# Reshaping a Nanobody Surface Against a DUF3437 Domain

The target is a DUF3437 domain-containing protein from Opisthokonta, and the sequence shown may be one domain of a longer chain.

Target sequence: MFQKRFYEWSRESDERIRHAGVLALSAIVLAYPYSVPSFLPEVLMQLCPHTSDKQPMQGTAKKALSEFKRTHQDSWHEHKMQFSEDQLSILTDLLVSPNYYV

Starting nanobody, numbered sequentially along the chain: QVQLQESGGGLEQAGDSLRLSCAASGLTSSNDTSGWFRQAPGKEREFVAYIDSGGILIYYTNSVKGRFTISRDNAKNTVYLQMNSLKPEDTAVYYCARFVFALVGDGLDVSEYWGQGTQVTVSS

Predicted structure:
């Protein structure tokens, strides 16, 4: 399972391996700018903590999540249906207000 | 079936520039990330540069940062490596790679494709 491997890399203390994992998770998010395949919500959950990681992991994660917001905002009312309430709660500060997309 | 073709390698003097191309055939979507890797004689293949499907994330190994530029043209299904300020240490066979993402059942699958390589030689 490639997603699990990339997640494990993103948790490593070695910064080169951790950044490779964060890059891999980010690449998956960026490959689906207008759709939400079933694996994508969990990839986003694995990526979100790196917005508080050290550089370059922080910059990589923030850029991927910012681009996710930009490309999904027009269809968010449909796309959010693929996410659980807990996942949406985590994403709220990274996306426009839930009232905008309701 | 996906096939990658590198081109643009050759003999250059230190300080010169060279542009590598990697054209893909049989790849009909942009759901991929791409990279350049190189292998000098007697050494392991090493990462050089990376670009995501939309060109949003771009990263380089430290030894080429500031000298090499990766780019892609999704309409031509081609990835480029512009190599400026070449050094003898850049001498290697350069490989392009594509990592294509797909949904298989309920999970992510990643298909890995490699070119056959193009030789770059930099003399002092």

Every structure and every outcome described here is a computed prediction; none comes from a binding experiment.

## L103E + D106S

Both substitutions fall in CDR3 of the nanobody. In the starting design, Leu103 rests against the target's Phe39, while Asp106 makes a hydrogen bond from its backbone to the target's Ser38. The mutant replaces the first with a longer, charged side chain and the second with a small polar one.

The mutant is expected to be a stronger binder, and it becomes the working design. Glu103 keeps the contact with Phe39, adds Pro37, and hydrogen-bonds to Ser38, including its backbone. Ser106 retains the backbone hydrogen bond of its predecessor. A likely reason is that glutamate can hydrogen-bond to the polar Ser38 where leucine cannot, though the two substitutions are not separated.

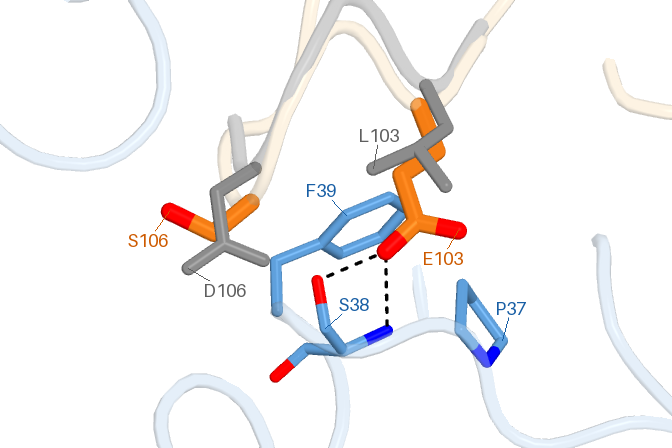
Close-up of L103E + D106S with the target's Pro37, Ser38 and Phe39; the old side chains are gray, the new ones orange and the target's residues blue. Each close-up shows one of several predicted models, with close polar atoms joined by dashes; the text goes by what most predictions agree on, which may be fewer bonds.

## D32E + V110P

Asp32, in CDR1, only grazes the target's Ala31. Val110, in CDR3, sits against the target's Phe2. The first substitution lengthens an acidic side chain by one carbon; the second puts a rigid proline in place of a branched aliphatic residue.

The predicted effect is strongly negative, so the working design stands. The mutant has no reliably modelled interface, which leaves no new contacts to read. Proline restricts the backbone, and this may disturb CDR3, but the pair cannot show which substitution is responsible.

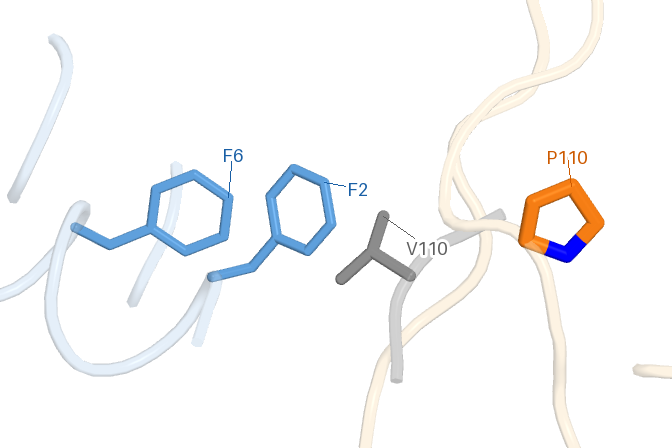
Close-up of V110P, with the variant laid onto the earlier design's pose, near the target's Phe2 and Phe6.

## L108E

Leu108 is a CDR3 residue nestled among the target's Gln3, Ile28 and Phe39. This single substitution exchanges its aliphatic side chain for a negatively charged one.

Predicted binding is reduced, and the mutant is set aside. The nanobody is modelled in a different pose, in which Glu108 has no lasting contact with the target. The probable cause is the cost of placing a charge where the target offers mainly hydrophobic surface in Ile28 and Phe39.

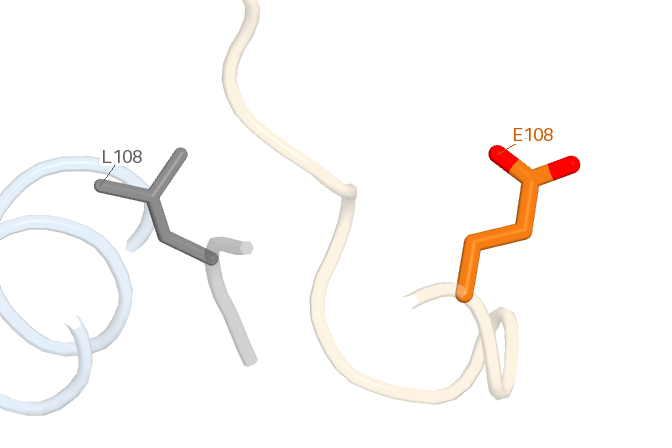
Close-up of L108E, with the old binder laid onto the new pose; no target residue lies close enough to be drawn.

## S53R + L57P

Here two CDR2 positions change together. The side chain of Ser53 hydrogen-bonds to the backbone of the target's Leu30, and Leu57 lies against the target's Leu30, Thr60 and Lys63. Arginine is much larger than serine and carries a positive charge; proline is more compact and more rigid than leucine.

The mutant is predicted to weaken binding severely, and the working design does not change. No dependable arrangement of the interface emerges. Both substitutions alter side chains that touch the target, so either or both could be at fault.

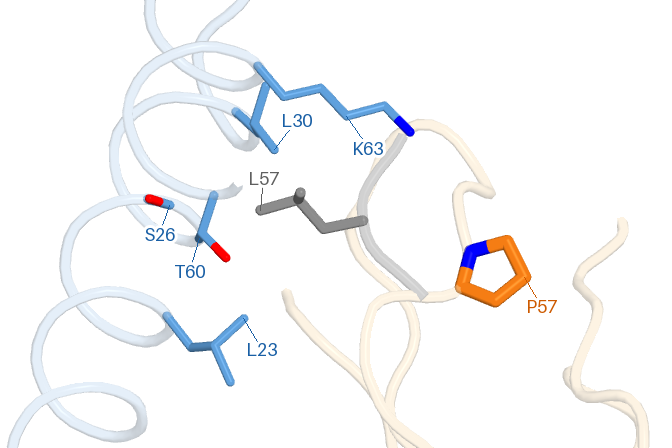
Close-up of L57P, with the variant laid onto the earlier design's pose, near the target's Leu23, Ser26, Leu30, Thr60 and Lys63.

## T33M + V110N

Thr33, in CDR1, touches the target's Ala27, and Val110, in CDR3, touches the target's Phe2. The mutant pairs a longer hydrophobic side chain at position 33 with a polar one at position 110.

It is expected to be a weaker binder and is not carried forward. Met33 actually reaches more of the target, meeting Phe6, Ala24 and Ala27, and Asn110 remains beside Phe2. The binder's Glu112 also forms a salt bridge with the target's Arg5. Elsewhere, however, the binder's Asn31 shifts from the target's Tyr32 to its Ala31, Asp52 loses Leu30, and Ser53 loses its hydrogen bond to the Leu30 backbone. These losses may outweigh the gains, but the pair does not reveal which substitution causes them.

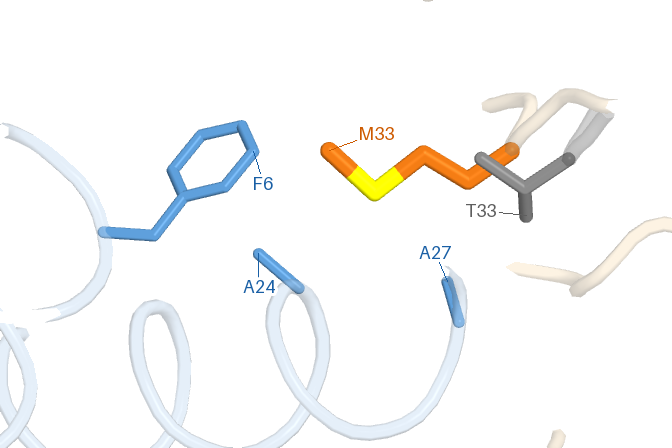
Close-up of T33M beside the target's Phe6, Ala24 and Ala27.

## I56D

Ile56 sits in CDR2. Its side chain contacts the target's Leu30, Lys63 and Glu67, and its backbone hydrogen-bonds to Lys63. The substitution swaps this aliphatic side chain for a shorter, negatively charged one.

The mutant is predicted to destabilize the complex by a large margin, so the working design is kept. Its interface cannot be modelled with confidence. Aspartate gives up the hydrophobic surface that isoleucine offers to Leu30, which is a plausible reason for the loss.

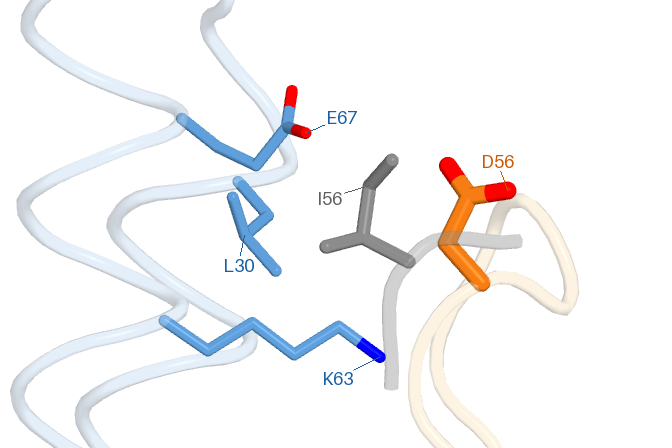
Close-up of I56D near the target's Leu30, Lys63 and Glu67.

## S53L + F101L

The side chain of Ser53, in CDR2, hydrogen-bonds to the backbone of the target's Leu30. Phe101, in CDR3, spans the target's Ala27, Ile28, Ala31 and Tyr32, and its backbone hydrogen-bonds to Tyr32. Both residues become leucine.

Predicted binding is greatly reduced, and neither substitution is retained. The model gives no trustworthy pose. Leucine cannot supply serine's side-chain hydrogen bond, and it lacks the aromatic ring of phenylalanine; the two effects remain entangled.

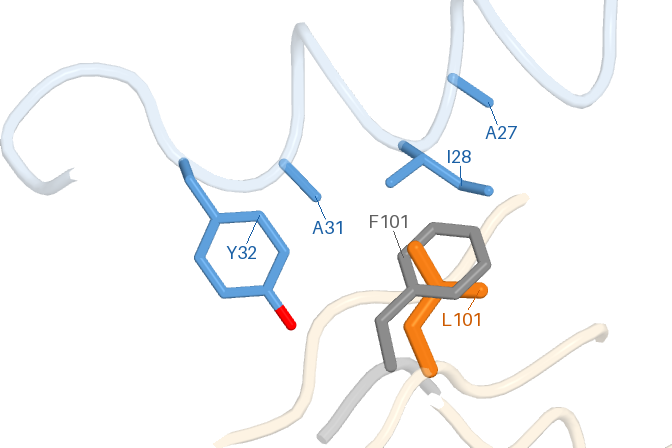
Close-up of F101L near the target's Ala27, Ile28, Ala31 and Tyr32.

## Y50F + G105L

Tyr50, in CDR2, lies against the target's Leu23 and Ala27. Gly105, in CDR3, comes only marginally near the target's Ser38. The mutant removes a hydroxyl group from position 50 and adds an aliphatic side chain at position 105.

The predicted effect is positive, and this mutant becomes the working design. Phe50 preserves both contacts, while Leu105 makes no steady contact with the target. The backbone hydrogen bond from the binder's Ser106 to Ser38 disappears. Phenylalanine may suit hydrophobic Leu23 and Ala27 better than tyrosine does, but the contacts do not settle how the gain divides between the substitutions.

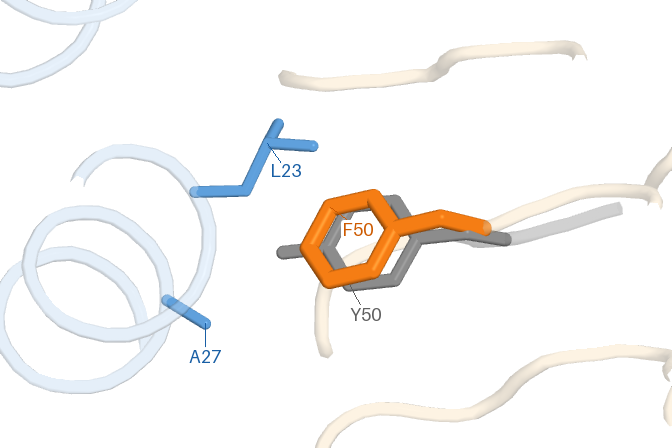
Close-up of Y50F beside the target's Leu23 and Ala27.

## I56K + V110I

Position 56 is tested again, this time with a long, positively charged side chain. In the current working design, Ile56 contacts the target's Lys63 and Glu67 and keeps its backbone hydrogen bond to Lys63. Val110, still resting on the target's Phe2, gains one carbon as isoleucine.

The mutant is predicted to weaken binding sharply and is dropped. No confident interface is available for comparison. Lysine could in principle attract Glu67, yet it also brings a positive charge close to Lys63 and replaces a hydrophobic side chain. That may explain the loss, although V110I changes at the same time.

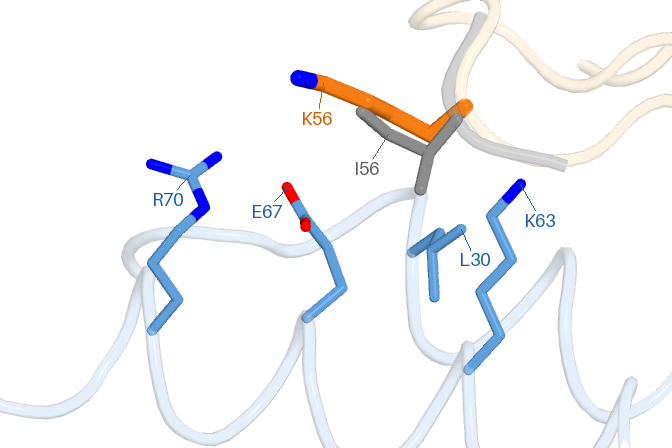
Close-up of I56K near the target's Leu30, Lys63, Glu67 and Arg70.

## A102R

Ala102 occupies a CDR3 position with only slight contact to the target's Tyr32 and Phe39. The substitution introduces a large, positively charged side chain.

Predicted binding is essentially unchanged, and the working design stays as it is. Arg102 has the same slight contact with the same two residues. The simplest inference is that this position contributes little, so even a major change of size and charge has little effect.

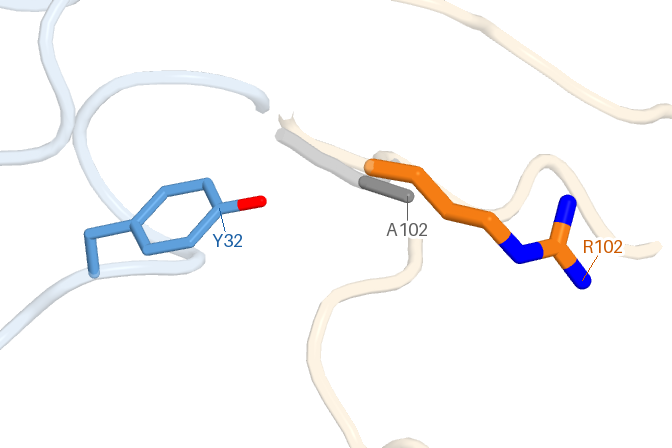
Close-up of A102R near the target's Tyr32.

## L57V

Leu57, in CDR2, now touches the target's Leu23, Leu30 and Thr60. Valine is also aliphatic but one carbon shorter, so this substitution tests size while preserving hydrophobic character.

The mutant is expected to be a weaker binder, and leucine remains. Val57 still meets Leu30 but no longer reaches Leu23 or Thr60. The shorter side chain probably covers too little of the target.

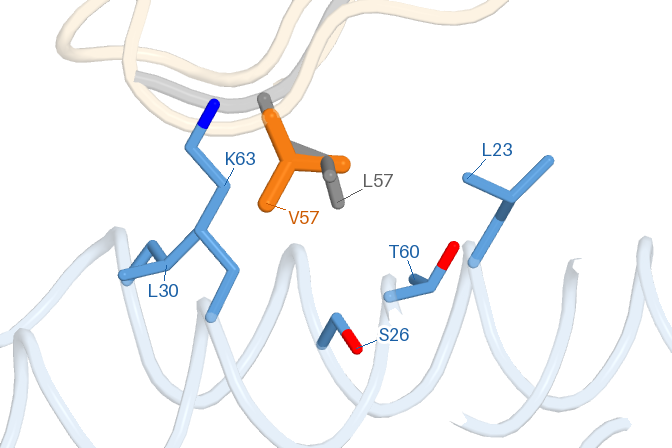
Close-up of L57V near the target's Leu23, Ser26, Leu30, Thr60 and Lys63.

## F50Y + S106D

This mutant returns two positions to their starting residues. Phe50, in CDR2, contacts the target's Leu23 and Ala27; Ser106, in CDR3, has only a faint contact with the target's Met1.

Predicted binding is reduced, and the working design keeps Phe50 and Ser106. Tyr50 holds on to Leu23 but loses Ala27, while Asp106 comes only loosely near Ser38. Tyrosine's added polar group may be less suitable beside these hydrophobic residues, but the reversal at position 106 could also contribute.

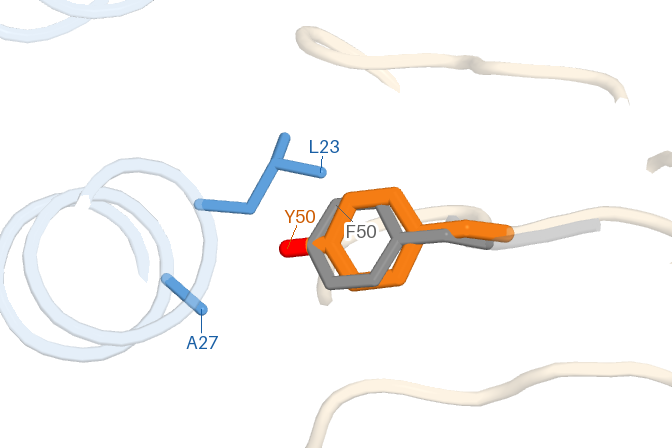
Close-up of F50Y near the target's Leu23 and Ala27.

## L57A

Position 57 is now shortened further. Leu57 contacts the target's Leu23, Leu30 and Thr60, and alanine retains only a single methyl group as its side chain.

The mutant is predicted to destabilize the complex substantially, so it is not adopted. Ala57 has just a trace of contact with Leu30, and the binder's Phe50 also loses Ala27. Set beside L57V, the result suggests that the penalty grows as the hydrophobic side chain shrinks.

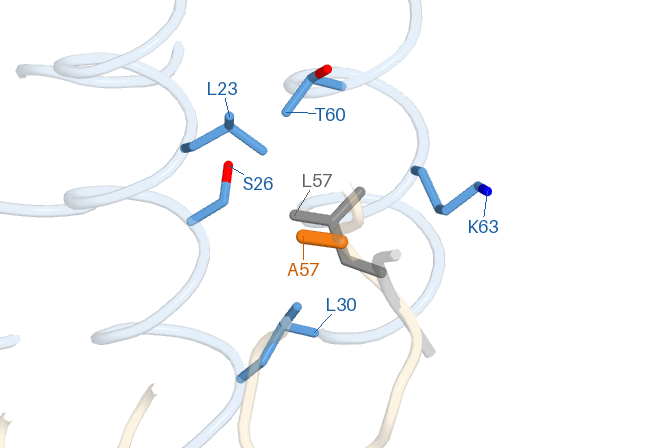
Close-up of L57A near the target's Leu23, Ser26, Leu30, Thr60 and Lys63.

## A102R + E103P

A102R returns, now joined by a second CDR3 substitution. Ala102 lies at the fringe of the target's Tyr32 and Phe39. Glu103 contacts Pro37 and Phe39 and hydrogen-bonds to Ser38.

The predicted effect is negative, and the working design is unchanged. Arg102 has no stable contact; Pro103 touches Tyr32 and Phe39 but loses Pro37 and the hydrogen bonds to Ser38. The binder's Val110 gains Phe6, while Asn31 and Phe101 both lose Tyr32 and Leu108 loses Gln3. Since A102R alone is predicted to be neutral in this same working design, E103P is the likelier source of the loss, consistent with proline's inability to replace glutamate's side-chain hydrogen bonds.

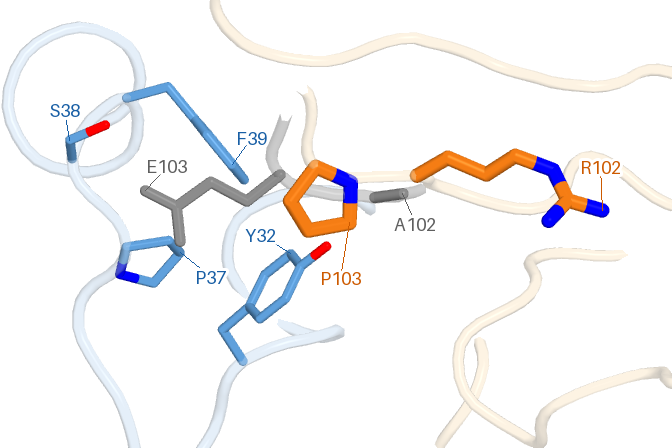
Close-up of A102R + E103P near the target's Tyr32, Pro37, Ser38 and Phe39.

## F101Y + L108F

Two hydrophobic CDR3 residues change here. Phe101 contacts the target's Ala27, Ile28, Ala31 and Tyr32, with a backbone hydrogen bond to Tyr32. Leu108 sits against Gln3, Ile28 and Phe39. One substitution adds a hydroxyl group; the other exchanges an aliphatic side chain for a bulkier aromatic one.

Predicted binding falls dramatically, and both original residues stay. The nanobody adopts a different modelled pose: Tyr101 meets the target's His19 and Leu23, and Phe108 meets His19 and Pro56. The added polarity or the added bulk may be poorly accommodated at the original site, but the pair cannot distinguish them.

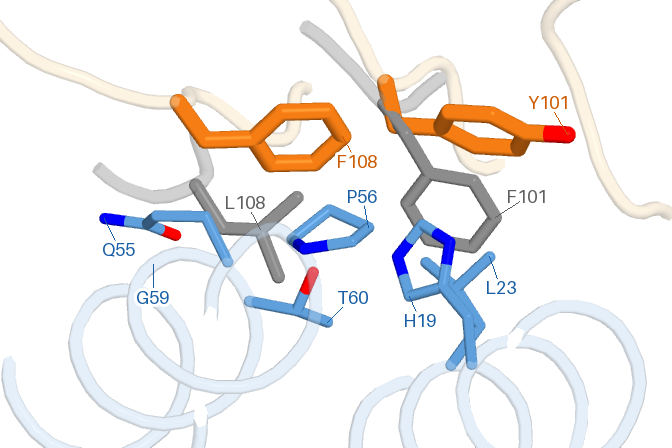
Close-up of F101Y + L108F, with the old binder laid onto the new pose, near the target's His19, Leu23, Gln55, Pro56, Gly59 and Thr60.

## N31V + I56H

The side chain of Asn31, in CDR1, hydrogen-bonds to the backbone of the target's Ala31 and also touches Tyr32. Ile56, in CDR2, contacts Lys63 and Glu67 and has its backbone hydrogen bond to Lys63. The mutant makes position 31 hydrophobic and position 56 polar and aromatic.

It is expected to be a far weaker binder, and the working design remains in place. Val31 touches only Ala31, and His56 touches only Glu67. The binder's Phe101 also loses Tyr32. Valine cannot make asparagine's side-chain hydrogen bond, and histidine is more polar than isoleucine, so both changes may contribute.

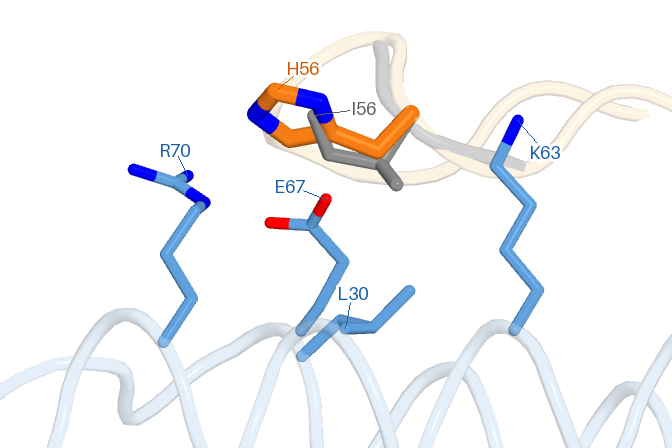
Close-up of I56H near the target's Leu30, Lys63, Glu67 and Arg70.

## T33M

The CDR1 substitution seen earlier with V110N is now made alone. Thr33 touches the target's Ala27, and methionine offers a longer, more hydrophobic side chain.

The mutant is predicted to strengthen binding and becomes the working design. Met33 contacts Phe6, Ala24 and Ala27, and the binder's Asp52 gains a contact with Ala27. The likely advantage is greater hydrophobic coverage. The result also casts suspicion on V110N in the earlier pair, although the working design has changed in the meantime.

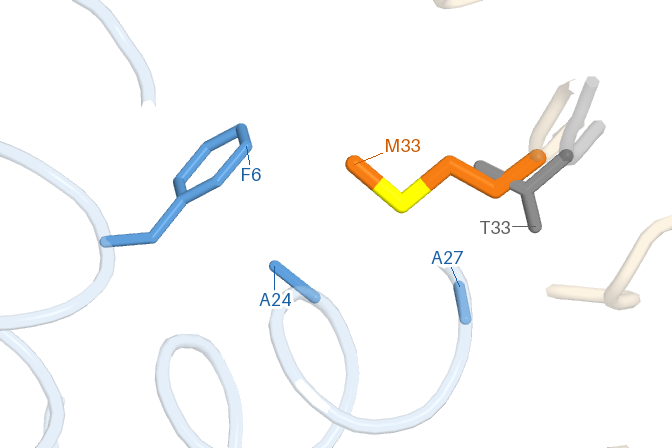
Close-up of T33M beside the target's Phe6, Ala24 and Ala27.

## I56W + E103W

Tryptophan replaces residues in two loops. Ile56, in CDR2, contacts Leu30, Lys63 and Glu67 and makes its backbone hydrogen bond to Lys63. Glu103, in CDR3, contacts Pro37 and Phe39 and hydrogen-bonds to Ser38.

The mutant is predicted to weaken binding drastically, and neither tryptophan is kept. Trp56 retains Leu30, Glu67 and the backbone hydrogen bond, but not the side-chain contact with Lys63. Trp103 touches Pro37, Ser38 and Phe39 without glutamate's hydrogen bonds. Val110 gains Phe6, while Phe50 loses Ala27, Asp52 loses Leu30 and Phe101 loses Tyr32. Tryptophan's bulk may disturb the surrounding fit, though the contribution of each substitution is unresolved.

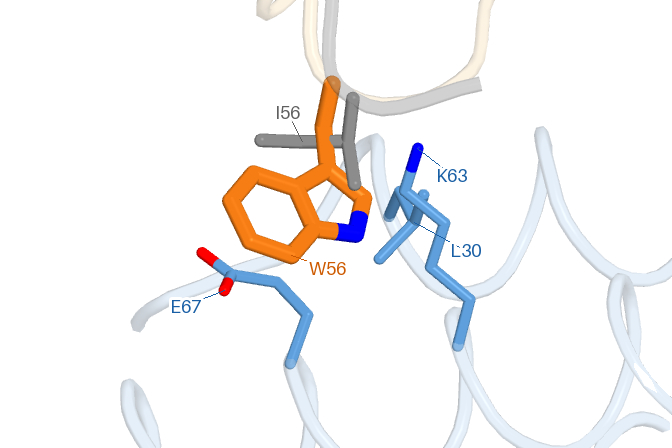
Close-up of I56W near the target's Leu30, Lys63 and Glu67.

## The final design

The best design overall is the T33M mutant. Relative to the start, it carries T33M, Y50F, L103E, G105L and D106S, and it is predicted to bind far more strongly.

Final nanobody sequence: QVQLQESGGGLEQAGDSLRLSCAASGLTSSNDMSGWFRQAPGKEREFVAFIDSGGILIYYTNSVKGRFTISRDNAKNTVYLQMNSLKPEDTAVYYCARFVFAEVLSGLDVSEYWGQGTQVTVSS

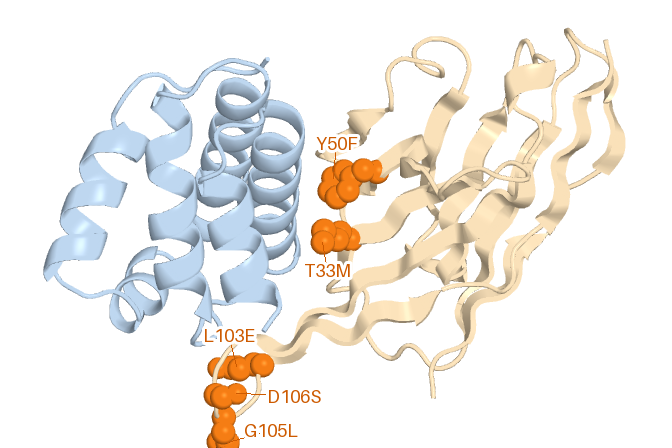
The whole final complex, with the target in pale blue, the binder in pale orange, and the side chains that differ from the start as orange spheres.

## What this target wants from a binder

The predictions favor a largely hydrophobic binding surface with a few well-placed polar groups. In CDR2, position 57 gives the clearest lesson: it needs leucine's full length, since valine is predicted to be worse and alanine much worse. Position 56 favors isoleucine. Aspartate alone is strongly unfavorable there, and lysine, histidine and tryptophan all appear in poorly predicted pairs, so neither charge nor extra bulk looks promising. Phenylalanine at position 50 is a reasonable choice against Leu23 and Ala27, but its benefit is never isolated.

In CDR1, methionine at position 33 is favored on its own for its reach across Phe6, Ala24 and Ala27. Asn31 is worth keeping for its contact with Tyr32, though its only replacement is tested alongside a change at position 56.

In CDR3, leucine at position 108 suits Ile28 and Phe39, and a negative charge there is best avoided. Phe101 is best left alone, with the caution that its replacements are tested only in pairs. Glutamate at position 103 suits Ser38 and its neighbors; proline looks unfavorable, and tryptophan offers no evident advantage. Val110 is also a sensible residue to retain beside Phe2, though no substitution there is tested alone. Position 102, by contrast, tolerates arginine without predicted gain, so effort is better spent on residues that meet the target directly.